The target was the MGS-like domain of the carbamoyl phosphate synthase large chain from Leptospira interrogans serogroup Icterohaemorrhagiae serovar Lai. The site centered on a target helix with exposed alanine, leucine, glycine and methionine residues, bordered by loops and charged side chains.

Target sequence: DELPSQGTVFVSINDKTKAELLSYIKDLSELGFNLIATSGTHKFLSDNGILSSKINKVYDGIFPTALDYIRENKIHLIINTPLSRVTRDDSFTIRQAAIRFKVPCLTTSNAAKALIKGMVEMKNKGFTIHSLQEIHAMPKIL

Starting minibinder, 79 residues: GVDDFDEEDFFFENLDDDEREVVLAFIRLLKRFIKRNGGSEEDIRKNAYIIARILAQEFGFSNEEETRFFKAIFRAVFQ

Predicted structure:
Amino acid sequence: DELPSQGTVFVSINDKTKAELLSYIKDLSELGFNLIATSGTHKFLSDNGILSSKINKVYDGIFPTALDYIRENKIHLIINTPLSRVTRDDSFTIRQAAIRFKVPCLTTSNAAKALIKGMVEMKNKGFTIHSLQEIHAMPKIL
Amino acid sequence: GVDDFDEEDFFFENLDDDEREVVLAFIRLLKRFIKRNGGSEEDIRKNAYIIARILAQEFGFSNEEETRFFKAIFRAVFQ
Repeated sequence: DELPSQGTVFVSINDKTKAELLSYIKDLSELGFNLIATSGTHKFLSDNGILSSKINKVYDGIFPTALDYIRENKIHLIINTPLSRVTRDDSFTIRQAAIRFKVPCLTTSNAAKALIKGMVEMKNKGFTIHSLQEIHAMPKIL
Repeated sequence: GVDDFDEEDFFFENLDDDEREVVLAFIRLLKRFIKRNGGSEEDIRKNAYIIARILAQEFGFSNEEETRFFKAIFRAVFQ
């Protein structure tokens, strides 16, 4: 029974990107990541059958928040696509912390899709048929 | 250091902020995975190749840009 999760992903996405990111977040969960989310995103994931734990926004003043988890090295990836409005203060604080503690932080749906697609491909087989032929063609690094 | 990429290592001509976010995220996540689980130079090379291919598909990179990204990702993670 090996169980180790791949890590923890903080997800806080705006309403405009929820529909387009849904299948990608499902893939992320199936890759073995634990998901934590703020209230609106948590409800969205729950409504769509995707397990996540609810976490407080920094603005809420109720601990622990995502900021606390970042400082404690408990978050390994952040997907935060804020509206350029009310949630931008929380997102700014999260982004600053991510930089300081070197946690990868994706701020757009295009970036999140590309990353998750890449992780799925790496899990499915980083050395599939491409490794057979493409390795021979790849430039060597001195 | 590996974390201190020259801008030329990330893009040949036209890397925007989204592309940069994704490349840095891949590098850091792969490094964390290798640190936790181990990984040979060959594993890193294969993953760097796949990442470069995905980026090329998503962002419309030329073959030359894809090759430069592959080299940059491999060096960042391996070294």

Every structure and effect described here came from computational prediction, and none was measured.

The binder met the target mainly through its second and third helices. Helix 2 lay across target Pro104, Leu106, Ala111, Ala114 and Leu115, while helix 3 ran from target Ala114 past Gly118 and Met122 toward Met138. Each step made one or more swaps in the binder and was compared with the parent sequence, the best design up to that point.

## Step 1: Phe59Thr

Phe59Thr sent computed binding sharply down. In the parent sequence, this helix 3 phenylalanine rested on target Ala114, whose small side chain leaves room for a large neighbor. The variant could not be placed reliably on the target. Threonine is short and partly polar, and probably could not cover the same surface.

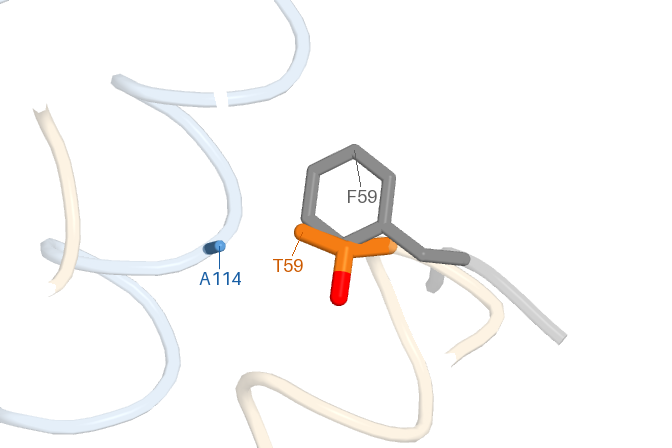
Phe59Thr beside target Ala114, with the old side chain in gray, the new one in orange and target residues in blue. These views use one predicted model apiece and draw its polar contacts as dashes; the text goes by what most predictions agree on, which may be fewer bonds.

## Step 2: Phe59Met

Phe59Met was also strongly disfavored by the calculation, and its bound position was uncertain. Methionine restored hydrophobic length, but with a flexible chain in place of a flat ring. Together with the threonine result, this suggested that the shape and bulk of phenylalanine mattered over target Ala114.

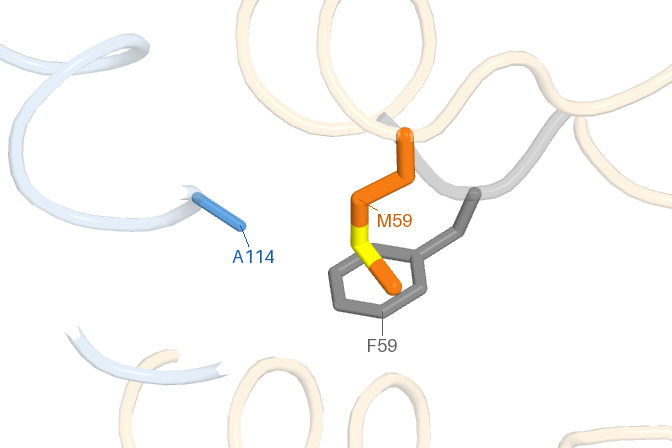
Phe59Met next to target Ala114.

## Step 3: Asp43Trp/Phe70Met

The Asp43Trp/Phe70Met variant was a poorer predicted binder. Neither Asp43 in helix 3 nor Phe70 in helix 4 had touched the target consistently, and the variant gave no dependable arrangement to inspect. The contacts therefore left the loss unexplained, and either swap could have caused it.

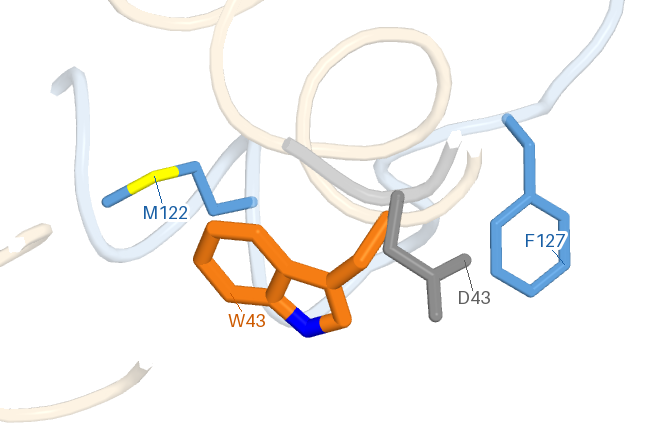
Asp43Trp near target Met122 and Phe127, with the variant superimposed on the earlier design's pose.

## Step 4: Glu21Leu/Val22Ala/Phe74Met

Computed binding went down with Glu21Leu/Val22Ala/Phe74Met. In helix 2, Glu21 had lain against target Leu106 and hydrogen-bonded to the backbone of Thr107, while Val22 covered target Ala111 and Ala114. Phe74 in helix 4 had no regular contact. Leucine cannot make that side-chain hydrogen bond and alanine covers less surface, so both were plausible causes, although the variant's placement was too uncertain to check.

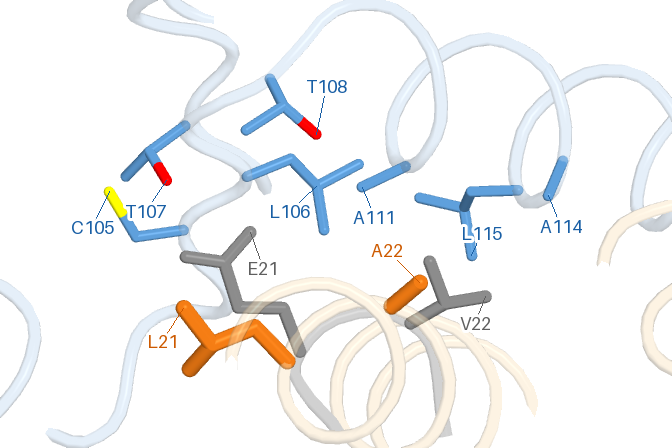
Glu21Leu/Val22Ala overlaid on the earlier design's pose, near target Leu106, Thr107, Ala111 and Ala114.

## Step 5: Ile54Gly

Ile54Gly ranked lower and left no well-defined complex. The helix 3 isoleucine had packed against target Gly118 and Glu121. A glycine on the target offers an exposed patch of backbone for a partner's side chain to cover. Putting another glycine opposite it probably left a gap, and may also have loosened the binder's helix.

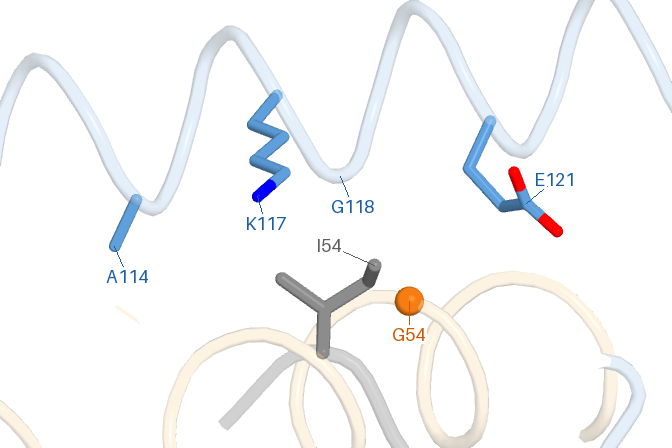
Ile54Gly opposite target Gly118 and Glu121.

## Step 6: Asp18Gly

The Asp18Gly swap was computed to be unfavorable, again with no reliable placement. Asp18, early in helix 2, had only grazed target Thr108 and Ala111, which hardly accounted for the loss. Aspartate often stabilizes the first turn of a helix, so a structural role was possible.

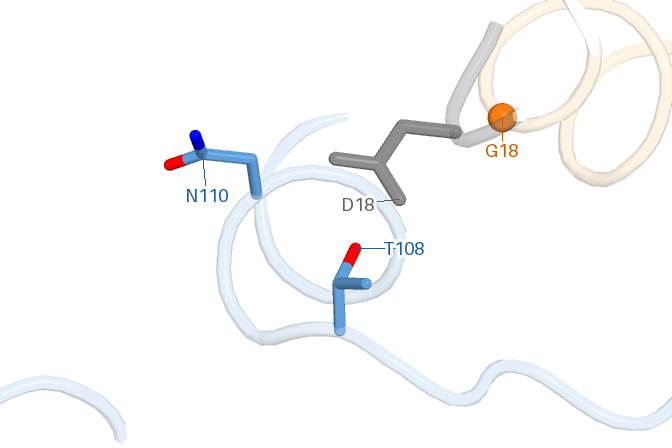
Asp18Gly near target Thr108 and Asn110.

## Step 7: Asp43Gln

With Asp43Gln, computed binding went up, and the variant became the parent sequence. The aspartate had made no lasting contact, whereas the longer glutamine just reached target Gly126 and Phe127. Elsewhere, binder Lys71 lost touch with target Ile141. A little extra reach from a slender polar side chain may have helped, though the new contact was too faint to be a firm explanation.

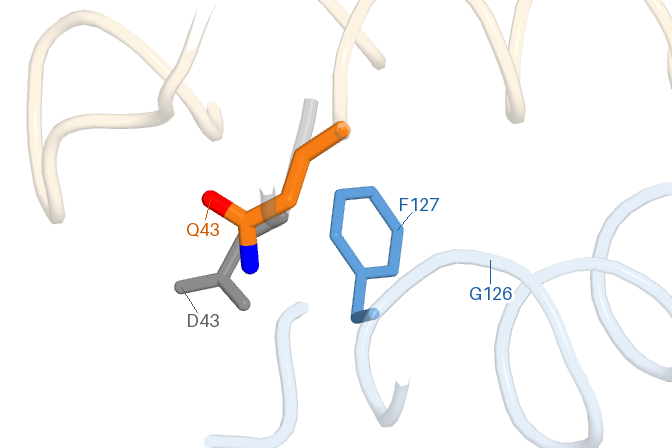
Asp43Gln beside target Gly126 and Phe127.

## Step 8: Arg36Gln/Glu58Lys/Phe70Leu

Arg36Gln/Glu58Lys/Phe70Leu ranked far lower. Glu58 in helix 3 had formed a salt bridge with target Lys117; the lysine lacked it and lay against target Asn110 and Ala114. Leu70 gave up a contact that Phe70 had been making with target Ile141, Gln36 in helix 2 only brushed target Pro4, and binder Lys46 left target Met138. Positive charge near target Lys117 was a likely liability, but its share could not be separated from the other swaps.

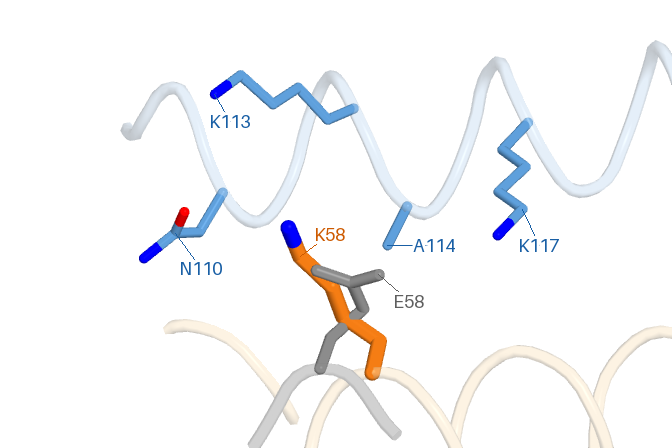
Glu58Lys among target Asn110, Lys113, Ala114 and Lys117.

## Step 9: Asp16Thr/Ile54Val

Asp16Thr/Ile54Val gave a better predicted binder, and both swaps were carried forward. Loop position 16 stayed clear of the target before and after. Val54 covered target Gly118 as isoleucine had, while binder Val22 gained contact with target Leu115 and Lys71 returned to target Ile141. Unlike glycine, valine kept a branched hydrophobic group here, and its smaller size may have let the helices settle closer. Neither swap was tested alone.

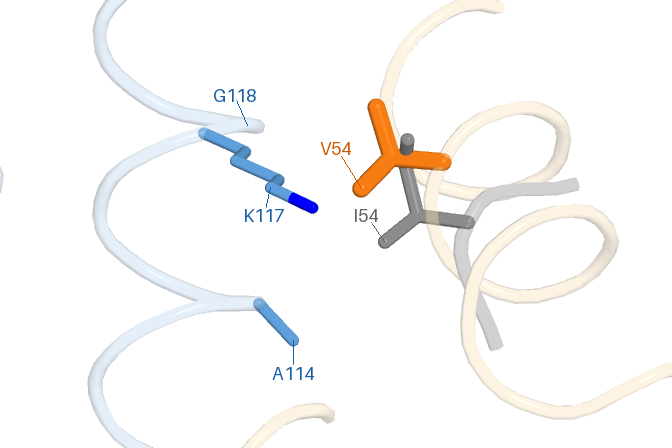
Ile54Val facing target Ala114, Lys117 and Gly118.

## Step 10: Arg32Val/Tyr49Trp

The calculation disfavored Arg32Val/Tyr49Trp. Arg32 in helix 2 had hydrogen-bonded to target His76 and the backbone of Gln6, whereas valine merely packed against target Pro4. In helix 3, Trp49 met target Met138 and Pro139 just as tyrosine had. Binder Phe33 picked up target Glu2, and Glu58 lost its packing on target Lys117. The missing arginine hydrogen bonds seemed the likelier cause, though the tryptophan may have contributed.

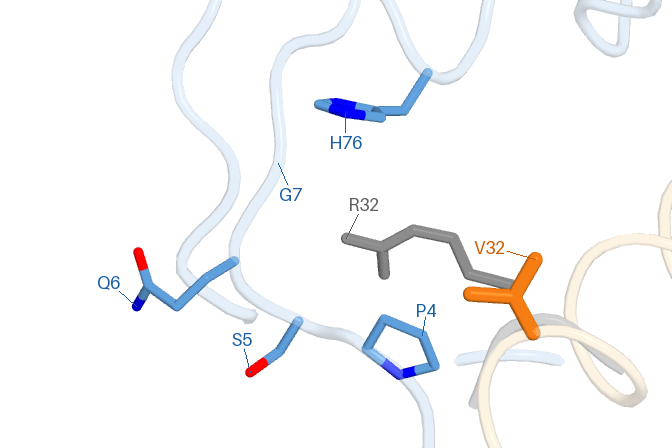
Arg32Val near target Pro4, Gln6 and His76.

## Step 11: Gln43Glu/Thr67Asp

Gln43Glu/Thr67Asp left computed binding about level, so the parent sequence stayed. Gln43 had by now been resting on target Phe127, while glutamate only skimmed it and Gly126. Position 67 in helix 4 remained off the interface. Binder Val54 gained target Glu121, and Lys46 lost its packing on target Lys125 and Met138. The apparent tolerance of glutamate suggested that the earlier gain at position 43 owed more to length than to removal of charge.

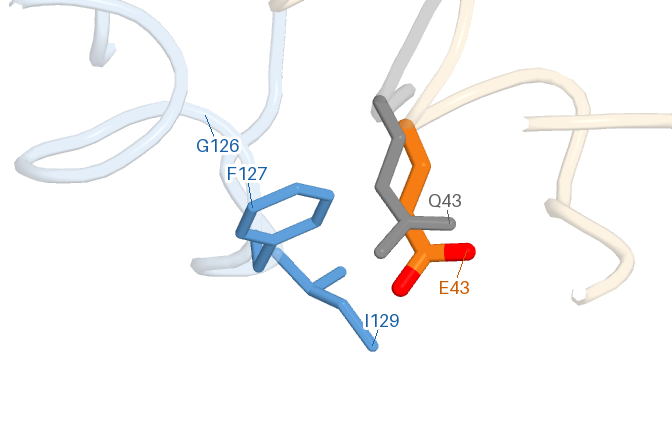
Gln43Glu beside target Gly126, Phe127 and Ile129.

## Step 12: Ile51Thr

Computed binding fell steeply with Ile51Thr. The helix 3 isoleucine had packed on target Met122, which threonine scarcely reached. Nearby hydrogen bonds to the target backbone also changed: binder Lys46 moved from Lys125 to Gly126, and binder Asn47 lost its bond to Gly126. A smaller, more polar side chain probably suited the methionine poorly and may also have weakened the binder's own packing.

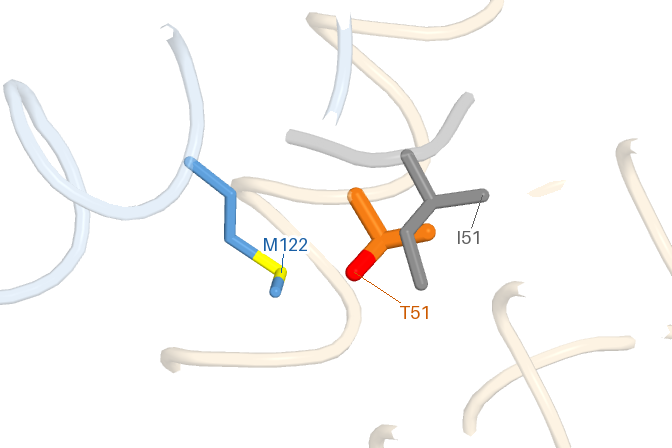
Ile51Thr opposite target Met122.

## Step 13: Arg28Leu/Ile50Arg/Glu58Leu

Arg28Leu/Ile50Arg/Glu58Leu was strongly favored by the calculation and became the parent sequence. Leu28 in helix 2 kept the arginine's contacts with target Lys102 and Pro104, without setting a positive charge beside that lysine. In helix 3, Ile50 had lain against target Glu121, Met122 and Lys125. Arg50 still packed on Met122 and added hydrogen bonds to the backbone of target Leu3 and Met122, a task suited to its long chain and polar tip. Leu58 gave up the salt bridge and packed against target Lys117 and Gly118, so that ion pair was dispensable in this combination.

The binder also shifted. Its Asp18 and Glu21 gained packing on target Ala111, and Ala25 on target Leu106. Meanwhile, binder Leu29 left target Leu115, Phe33 left target Phe127, and Lys46 lost its bond to the target Lys125 backbone. The gain belonged to the three swaps and the new seating together.

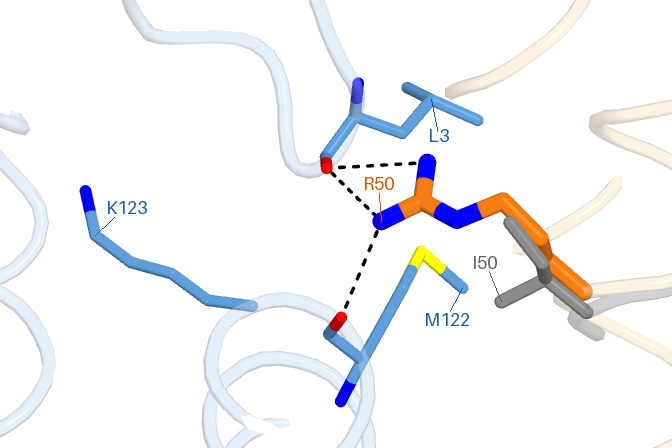
Ile50Arg near target Leu3, Met122 and Lys123, with the old binder superimposed on the new pose.

## Step 14: Lys46Ser/Ile51Thr

Lys46Ser/Ile51Thr ranked lower. In helix 3, Lys46 no longer had a consistent target contact, and serine gained one with target Ile135, but Thr51 again nearly lost target Met122. The binder moved, separating its Glu21 from target Ala111, Ala25 from target Leu106 and Asn47 from target Leu3. The result agreed with the earlier cost of Ile51Thr, without revealing what the serine contributed.

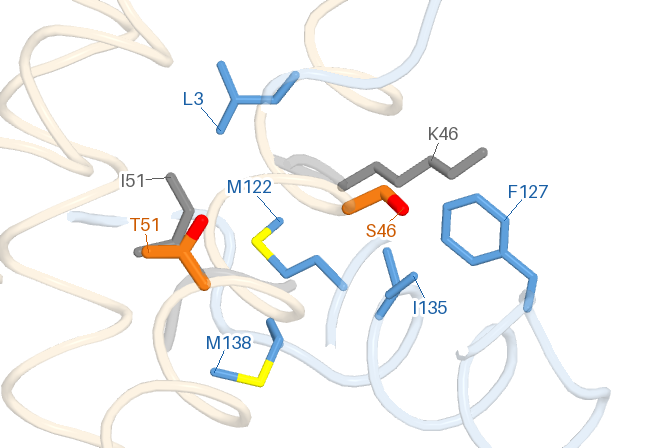
Lys46Ser/Ile51Thr near target Leu3, Met122, Ile135 and Met138.

## Step 15: Glu21His/Ala25Val

Glu21His/Ala25Val was computed to be highly unfavorable, and no trustworthy complex emerged. Glu21 had hydrogen-bonded to both the backbone and side chain of target Thr107 while packing on Leu106, Thr107 and Ala111. Ala25 had fitted against target Leu106 and Leu115. Histidine might not reproduce those bonds, and valine could crowd the leucines and sit less well in a helix. Either could have been responsible.

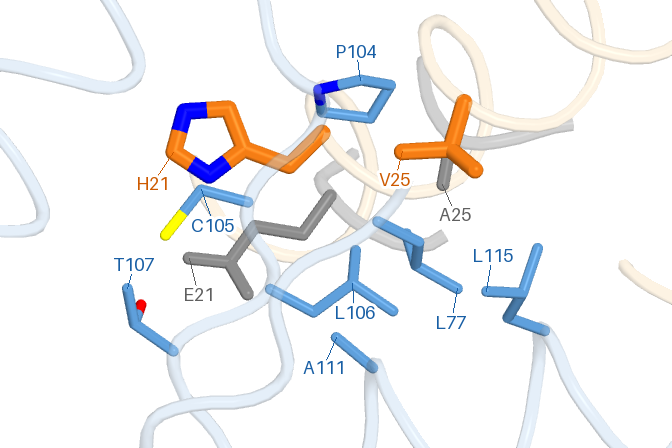
Glu21His/Ala25Val facing target Leu106, Thr107, Ala111 and Leu115.

## Step 16: Leu29Met

Leu29Met made little difference to computed binding and was not kept. The helix 2 leucine had touched target Pro104, while methionine reached target Met119 instead. Binder Gln57 also lost its hydrogen bond to target Lys125. One hydrophobic contact apparently stood in for another.

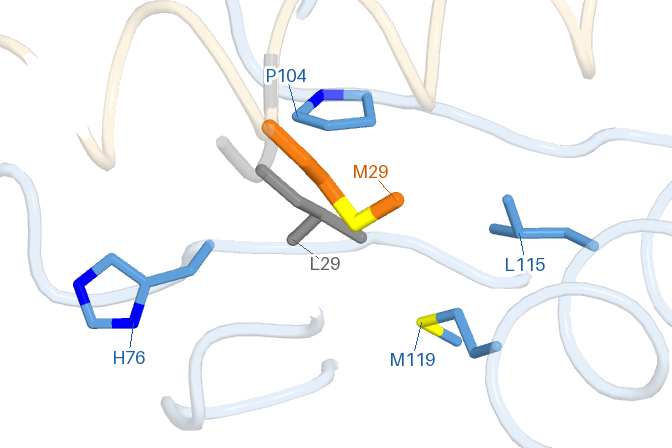
Leu29Met among target Pro104, Leu115 and Met119.

## Step 17: Asp18Ile/Asn47Val

The Asp18Ile/Asn47Val variant was a much poorer predicted binder. Asp18 had been hydrogen-bonding to target Thr108 and packing on Ala111; isoleucine lay against target Asn110 and Ala111 without the bond. In helix 3, Asn47 had touched target Leu3, whereas valine met target Phe127. Binder Lys46 and Arg50 gained packing on target Ile135 and Lys125, respectively, but Ala25 lost target Leu106 and Phe33 lost target Asp1 and Glu2. The added hydrophobic contacts apparently did not repay these losses, which could not be assigned to one swap.

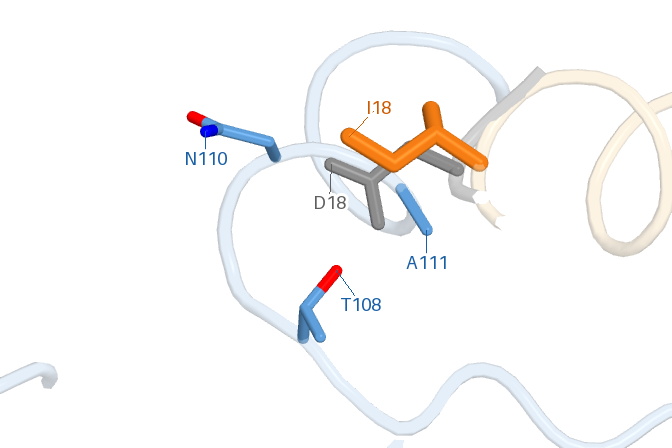
Asp18Ile beside target Thr108, Asn110 and Ala111.

## Step 18: Lys46Ser

On its own, Lys46Ser lowered computed binding. The lysine had no steady partner on the target, and serine only grazed target Ile135, so contacts did not explain the drop. Lysine's charge or its greater preference for helices may have mattered. The serine could therefore have shared in the loss at step 14.

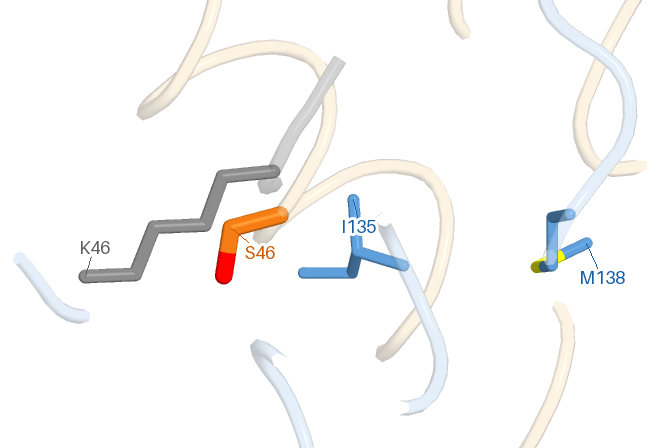
Lys46Ser near target Ile135 and Met138.

## Step 19: Arg53Lys/Gln57Lys

Arg53Lys/Gln57Lys ranked about the same as the parent sequence and was not adopted. In helix 3, position 53 traded a salt bridge with target Glu134 for packing on Phe127, while position 57 traded a hydrogen bond to target Lys125 for a salt bridge with Glu121. Binder Lys46 and Arg50 gained target Glu2, Asn47 bonded to the target Leu3 backbone, and Ile51 lost target Met122. These exchanges seemed to offset one another.

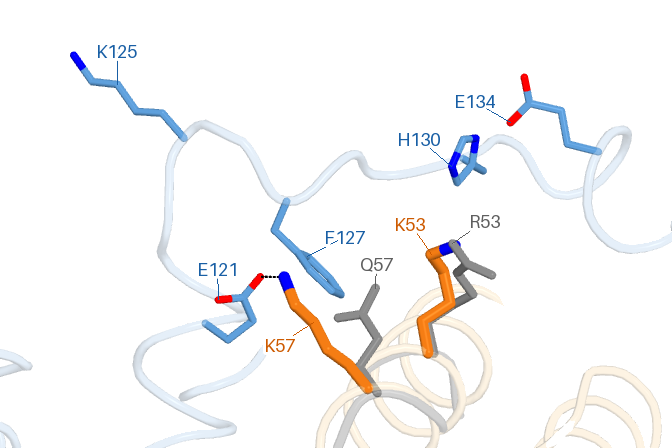
Arg53Lys/Gln57Lys near target Glu121, Lys125, Phe127 and Glu134.

## The final design

The best design came from step 13 and carried Asp16Thr/Arg28Leu/Asp43Gln/Ile50Arg/Ile54Val/Glu58Leu. It was a far better predicted binder than the start, and its interface was modelled with confidence.

Final sequence: GVDDFDEEDFFFENLTDDEREVVLAFILLLKRFIKRNGGSEEQIRKNAYRIARVLAQLFGFSNEEETRFFKAIFRAVFQ

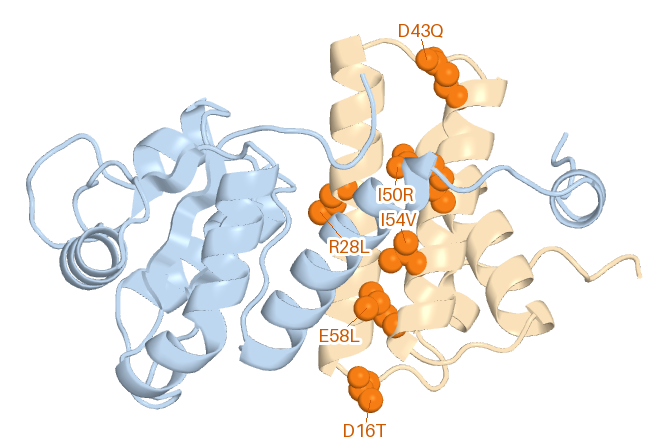
The whole final complex, with the target in pale blue, the binder in pale orange and the side chains that differ from the start as orange spheres.

## What the predictions favored

The predictions favored hydrophobic cover along the target helix from Ala111 to Met122. Single swaps gave the clearest evidence: binder position 59 preferred phenylalanine over target Ala114, position 51 preferred isoleucine to threonine beside target Met122, and position 54 did better with a branched hydrophobic side chain than with glycine over target Gly118. Binder Val22, Ala25, Phe26 and Leu29 completed this surface, with methionine tolerated at 29.

Around it, the best design placed polar side chains on specific partners: binder Asp18 on target Thr108, Glu21 on target Thr107, Arg32 on target Gln6 and His76, and Arg50 on the target Leu3 and Met122 backbone. Leucines at binder positions 28 and 58 lay beside target Lys102 and Lys117. Support for these choices came mostly from combined swaps. Glutamine was preferred to aspartate at binder position 43, while 53 and 57 tolerated a joint change to lysine.

The calculations argued against shrinking binder residues 51 and 59, putting glycine at 18 or 54, and replacing Lys46 with serine. Less directly, they also argued against lysine at 58, extra bulk at 25, and trading the hydrogen-bonding side chains at 18, 21 and 32 for hydrophobic ones.